User: The target is a DUF952 domain-containing protein from Rhodospirillales.

Target sequence: MSDQPIYHLCPRSLWAVAESEGAFLGRPDLSRGETRAFLHLSTIAQVRESAERHCGGMTDLVLLVVDPGGLGTVLRWELSRDDELFPHLYGPLPLHAVIASHDLPLDSSGRHQFPPIETLYGNGG

Starting minibinder: SEAIRKVKAYMLENGVKDEPFVLMLLIIKGGEVEQLAYSVDSIEESLEIVREHVEEMEDGDIISVIIEQEDGSALVIRLEKEDGEIEVSTYIAQ

Predicted starting complex, target first:
């Protein structure tokens, strides 16, 4: 039984770097004084709030749909906002794990528009 | 040191200001990929970090220095080591 996708929000330019360099950089989540970052990801239930809390006003936001299968022990589910578990990736994200990408434009109210839920699951079937 | 001078020149040429920014490194060594990010207070601090990684490069290694720009693009400065020489190049990603 395959795992549900997880999601990463990043600037378009960083996704473009990943495509060009052949490895995913993403939008790192820096800690004060830390020299190694992790990638913060979200579940489908979390991702809209993640965009509202951390990406407000961005005109260049991209949603990456990530297959968590095969990421192994570098994918860790850790407590973050509201004492909920969030997926954190402590290593590079292989490009083949990104199964779709979507631009998230701002609507007239300043909120990012997400594609339909069936698109976010990466399959219409 | 010539590589570091080129990196600095590309930063300045592309408008990197001598004020705080996030330095991102994508490091490819022997088929392994490492992603690092640093909050730096100056160009000189960023160059010290890059220098430390460059000193450890072996033939076949690649380091890409990535800096987000104010216009939403990303400046990429790529260092590739072959035959004991480091080639430095740059491009803008949108």

Expert: All structures and binding outcomes here are predictions, with no measured affinities behind them.

User: Take I28F+S39K. Binder Ile28 has no steady contact, and Ser39 grazes target Leu30. Is this variant predicted to outperform the starting design?

Expert: Yes, it is, and it becomes the parent sequence. Phe28 rests against target Glu21 and Ala23, Lys39 lies against target Leu30, and binder Tyr91 adds a hydrogen bond to target Ser20. The larger side chains probably bridge gaps, though their contributions cannot be separated.

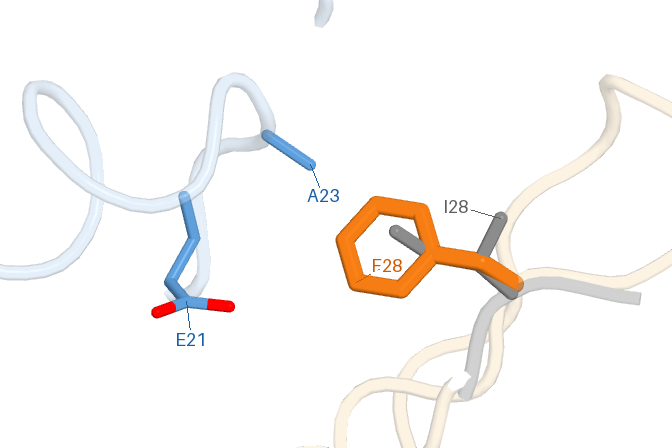
I28F beside target Glu21 and Ala23, with the old side chain gray, the new one orange and target residues blue. Here and below, any dashes link polar atoms that lie close in one sampled model; a bond that most other predictions lack is treated as absent in the text.

User: Binder Gln35 hydrogen-bonds to the backbone of target Leu25 and packs against that residue and Pro92. How does Q35H look for binding?

Expert: Unremarkable, with predicted binding about the same, so Gln35 stays. His35 loses the hydrogen bond but contacts target Leu25 and Ala37. Ring packing may make up the difference.

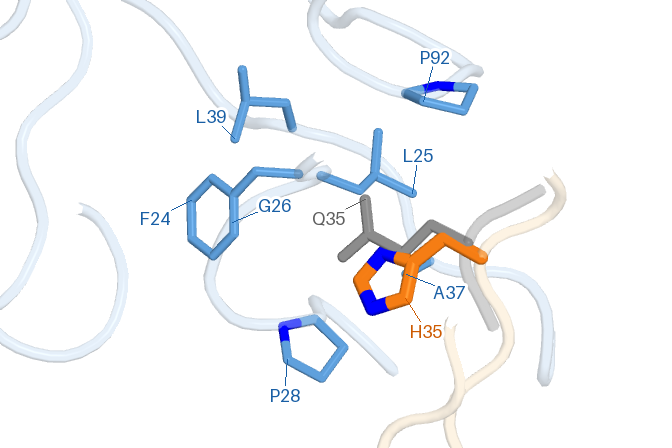
Q35H among target residues including Leu25, Ala37 and Pro92.

User: Binder Met24 sits against target Pro28, while binder Glu34 only brushes target Pro92. Quick check on M24K+E34N: gain, loss, or wash?

Expert: A large predicted loss. Lys24 touches target Leu25 and Pro28 but brings its positive charge near target Arg27, and Asn34 has no lasting contact. Repulsion is a plausible cause, although E34N may contribute.

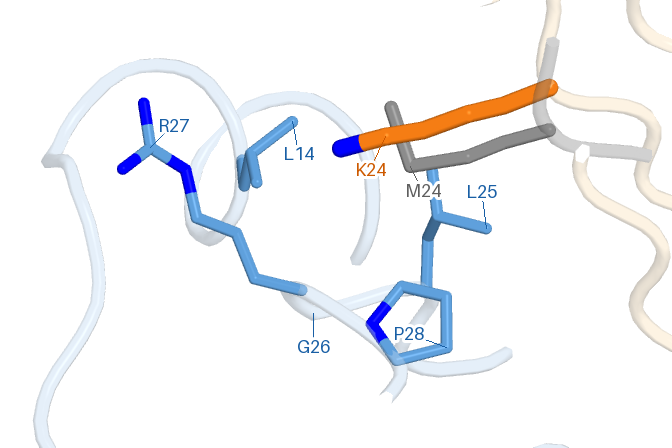
M24K near target Leu25, Arg27 and Pro28.

User: Next is L25I+S64Y. Binder Leu25 hardly reaches target Leu25, and binder Ser64 hydrogen-bonds to target Glu21. What is the consequence for binding?

Expert: A steep predicted decline. Ile25 makes no steady contact. Tyr64 keeps the hydrogen bond and packs against Glu21, but other contacts rearrange, with binder Leu26 leaving target Glu21 and Ile66 leaving target Val17. The ring may crowd this site, or isoleucine may disturb the binder's first strand.

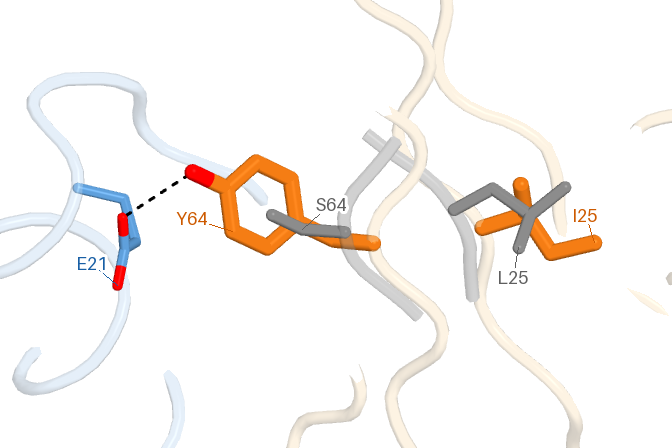
S64Y and L25I, with target Glu21.

User: Binder Leu26 covers target Glu21, Ala23 and Leu25, Gln35 bonds to the target Leu25 backbone, and Gln94 skims target Arg12, Ser13 and Ala16. Does L26I+Q35E+Q94L outperform the parent sequence?

Expert: No, it is predicted to underperform. Ile26 and Leu94 keep the same partners, while Glu35 loses the hydrogen bond and the contact with target Pro92. Histidine gives up both without a penalty, so the cause may be the new charge or either other substitution.

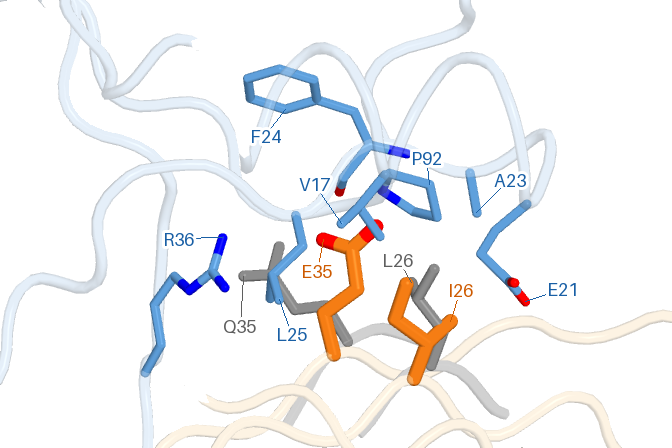
Q35E and L26I near target Glu21, Ala23, Leu25 and Pro92.

User: Binder Phe28 contacts target Glu21 and Ala23, Lys39 contacts target Leu30, and Gln94 lies at the fringe. How does F28I+K39S+Q94N look?

Expert: Poor; predicted binding deteriorates. Ile28 and Ser39 only graze the target, binder Tyr91 loses its bond to target Ser20, and Asn94 stays peripheral. This undoes the first variant's substitutions, which supports the value of that pair.

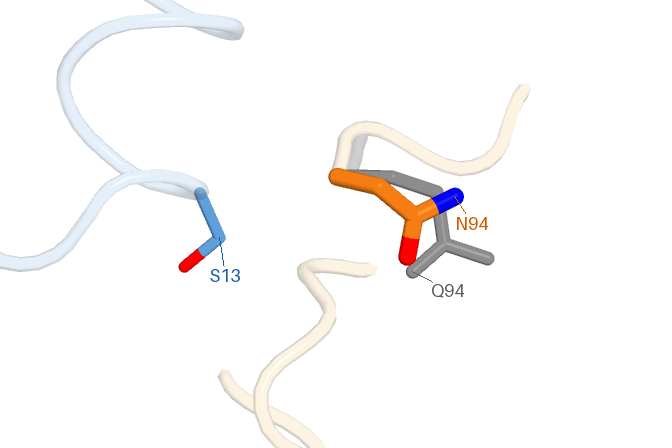
Q94N beside target Ser13.

User: Binder Ala74 lightly touches target Ser13, Leu14 and Val17. Is A74G a gain, loss, or wash?

Expert: A predicted loss. Gly74 only brushes Ser13, and the binder shifts, taking its Leu26 off target Glu21 and Leu25 while making new contacts elsewhere. Removing the methyl group probably leaves a gap against the target helix and loosens the strand.

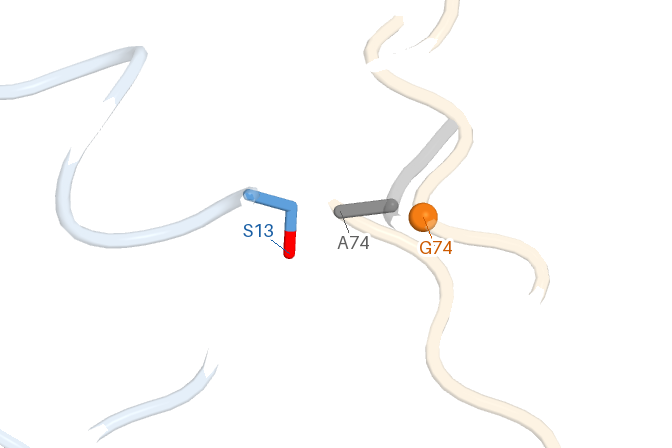
A74G near target Ser13, with the old binder superimposed on the new pose.

User: Binder Leu25 makes little contact, Leu36 packs against target Arg36, and Arg78 forms a salt bridge with target Glu21. What follows from L25Q+L36D+R78F?

Expert: A severe predicted decline, with no reliable binding arrangement to read contacts from. Phenylalanine cannot form the salt bridge, and replacing two strand leucines with polar residues may destabilize the fold. No single substitution can be blamed.

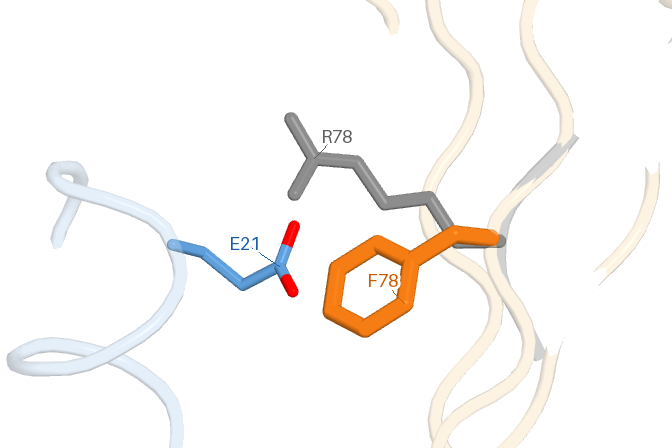
R78F near target Glu21, with the variant superimposed on the parent sequence's pose.

User: Binder Tyr91 hydrogen-bonds to target Ser20 and Glu21 and packs against Ser20. Does Y91Q outperform the parent sequence?

Expert: No, it falls short in the prediction. Gln91 preserves both hydrogen bonds but not the packing. The ring's surface and rigidity therefore seem to matter beyond the hydroxyl it carries.

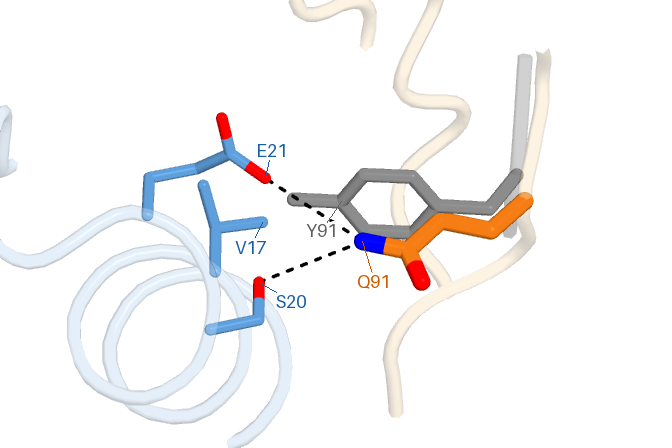
Y91Q beside target Val17, Ser20 and Glu21.

User: Binder Met24 rests on target Pro28, Tyr38 grazes target Leu30, and Ala74 just reaches target Ser13, Leu14 and Val17. How does M24Q+Y38F+A74V look?

Expert: Promising: predicted binding improves, and this becomes the parent sequence. Gln24 packs against target Leu25 and Pro28 and hydrogen-bonds to the Gly26 backbone. Phe38 meets target Glu34, and Val74 settles against all three helix residues, although a few contacts elsewhere disappear. Valine plausibly fills space that alanine and glycine leave open, but the gain belongs to the trio.

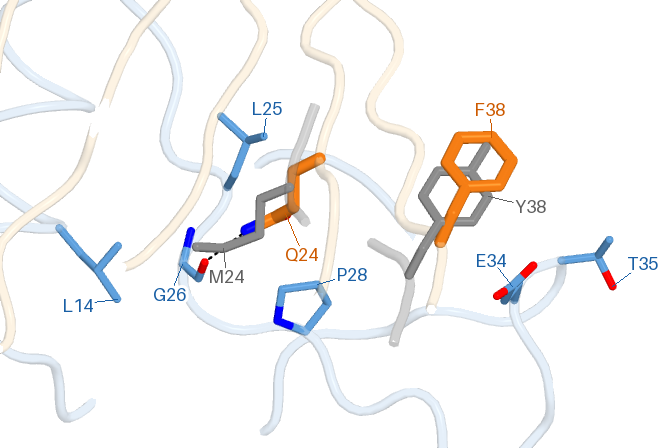
M24Q and Y38F near target Leu25, Gly26, Pro28 and Glu34.

User: Binder Leu25 still has only a glancing contact with target Leu25. L25D: gain, loss, or wash?

Expert: A large predicted loss. Asp25 has no steady target contact, yet binder Gln24 loses its bond to target Gly26, and Phe38 and Lys39 lose their hold on target Glu34. Strand side chains alternate faces, so position 25 probably points into the binder's core, where a charge would disrupt the sheet.

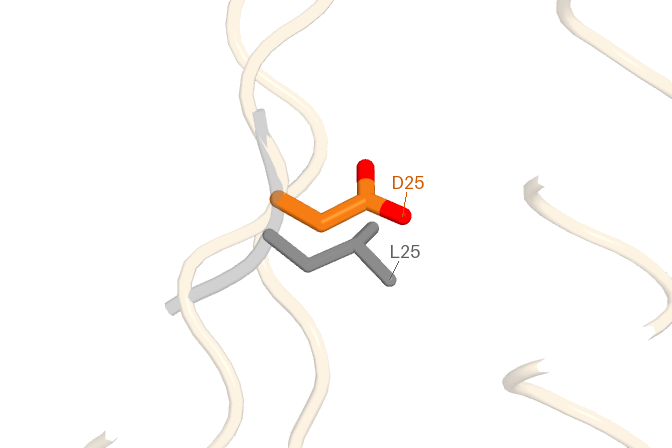
L25D, with no target residue close enough to draw.

User: Binder Glu68 forms a salt bridge with target Arg27. What does E68W do to binding?

Expert: It brings a sharp predicted decline. Trp68 lies against target Leu14 and Arg27, but the salt bridge is gone, as are the contacts of binder Phe38 and Lys39 with target Glu34. Added bulk apparently cannot replace the charge pairing.

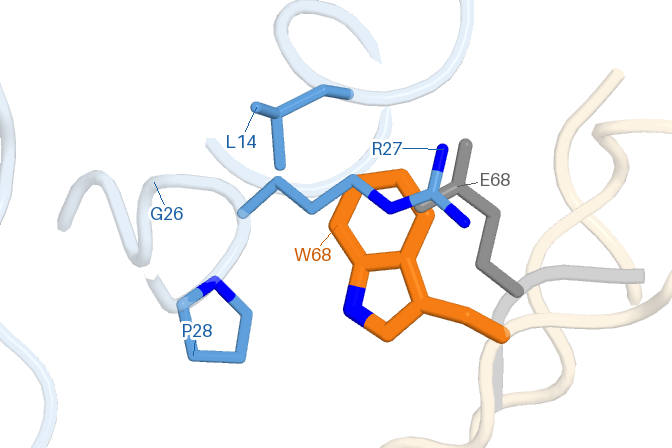
E68W near target Leu14, Gly26, Arg27 and Pro28.

User: Binder Val33 packs against target Pro92. Does V33A outperform the parent sequence?

Expert: Yes, by a wide predicted margin, making it the new parent sequence. Ala33 scarcely touches Pro92, but binder Phe28 now meets target Gly22, Glu68 meets target Leu14, and Val76 meets target Glu21. Binder Tyr91 stops packing against target Ser20. A smaller side chain may let the sheet seat better, though the contacts do not fully explain so large a gain.

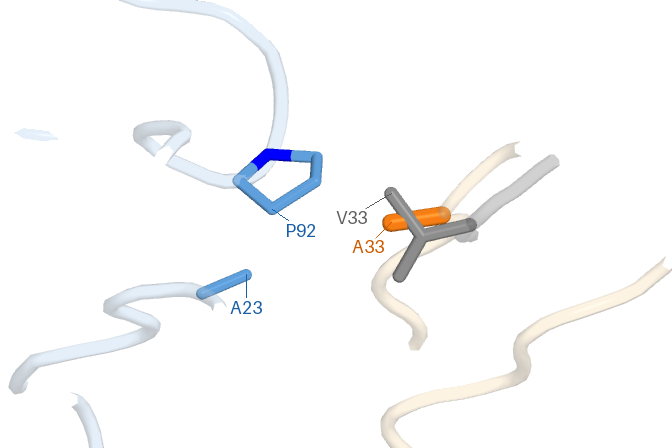
V33A beside target Ala23 and Pro92.

User: Binder Phe28 lies on target Gly22, and Arg78 pairs with target Glu21. How does F28V+R78M look?

Expert: Very poor; predicted binding deteriorates badly, and no dependable pose emerges. Valine has less reach, and methionine has no charge. Both variants that remove Arg78 lose a defined pose, suggesting that its salt bridge is an anchor, but neither tests it alone.

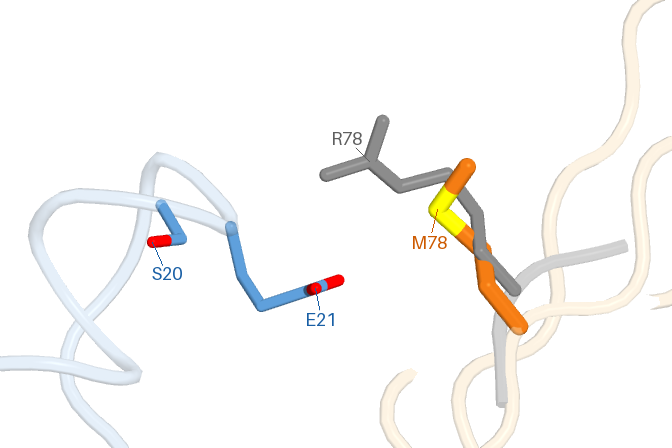
R78M near target Ser20 and Glu21.

User: Binder Gln24 bonds to the target Gly26 backbone, while Glu68 touches target Leu14 and pairs with Arg27. Q24M+E68L: gain, loss, or wash?

Expert: A heavy predicted loss. Met24 keeps its packing against target Leu25 and Pro28 without the hydrogen bond, and Leu68 finds no steady partner. The contacts with target Glu34 also go. Losing two polar links probably leaves this target loop poorly held.

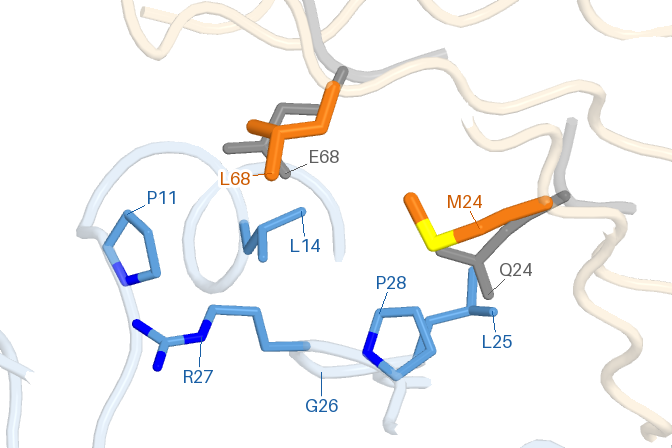
Q24M and E68L near target Leu14, Gly26, Arg27 and Pro28.

User: With binder Glu68 against target Leu14 and Arg27, what is the consequence of E68F alone?

Expert: A large predicted decline. Phe68 contacts target Leu14 and Leu25 instead of Arg27, and binder Gln24 and Gln35 both lose their hydrogen bonds to the target backbone. As with tryptophan and leucine, a hydrophobic side chain seems a poor exchange for the carboxylate.

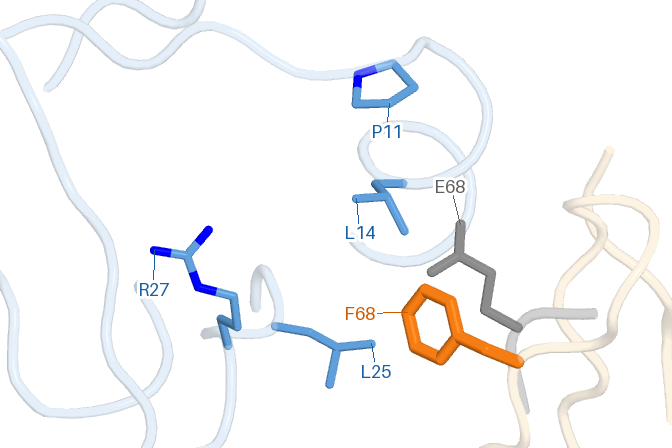
E68F among target Pro11, Leu14, Leu25 and Arg27.

User: Binder Leu25 remains barely in contact, and Glu68 has those same partners. Does L25I+E68D outperform the parent sequence?

Expert: No, it is predicted to underperform. Asp68 retains the salt bridge to target Arg27 but no longer reaches Leu14, and Ile25 has no steady contact. The drop is milder than with hydrophobic residues at 68, consistent with charge mattering. Either the shorter side chain or L25I could account for it.

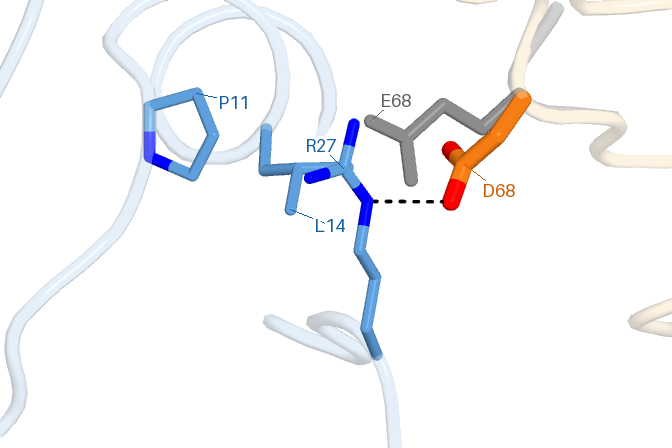
E68D beside target Pro11, Leu14 and Arg27.

User: Which design is best overall?

Expert: The one carrying M24Q+I28F+V33A+Y38F+S39K+A74V. It has a confidently modelled interface and is predicted to bind far better than the starting design.

Final sequence: SEAIRKVKAYMLENGVKDEPFVLQLLIFKGGEAEQLAFKVDSIEESLEIVREHVEEMEDGDIISVIIEQEDGSVLVIRLEKEDGEIEVSTYIAQ

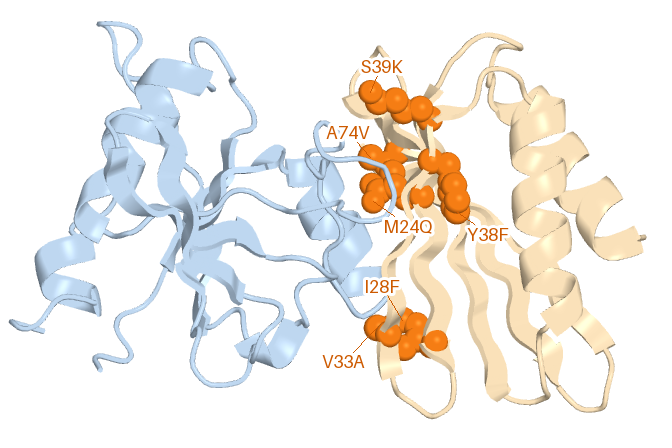
The final complex, with the target pale blue, the binder pale orange and side chains that differ from the start as orange spheres.

User: What does this target want from a binder?

Expert: The predictions favor a sheet with complementary charges at two sites: Glu68 for target Arg27, and Arg78 for target Glu21, which also accepts hydrogen bonds from binder Ser64 and Tyr91. The evidence for Glu68 is more direct. Neutral polar residues suit the target's exposed backbone, with Gln24 bonding to Gly26 and Gln35 to Leu25, although histidine is tolerated at 35.

For packing, they favor binder Leu26 and Ile66 against target Leu25, Val74 and Val76 against the helix around target Val17, and aromatic rings at 28 and 91. Phe38 and Lys39 extend the interface to target Glu34 and Leu30, while position 33 does better with a small alanine.

They disfavor hydrophobic residues at 68, glycine at 74, glutamine at 91 and aspartate at 25, where leucine probably supports the fold. From combined substitutions only, they also caution against lysine at 24, bulk at 64 and losing the charge at 78.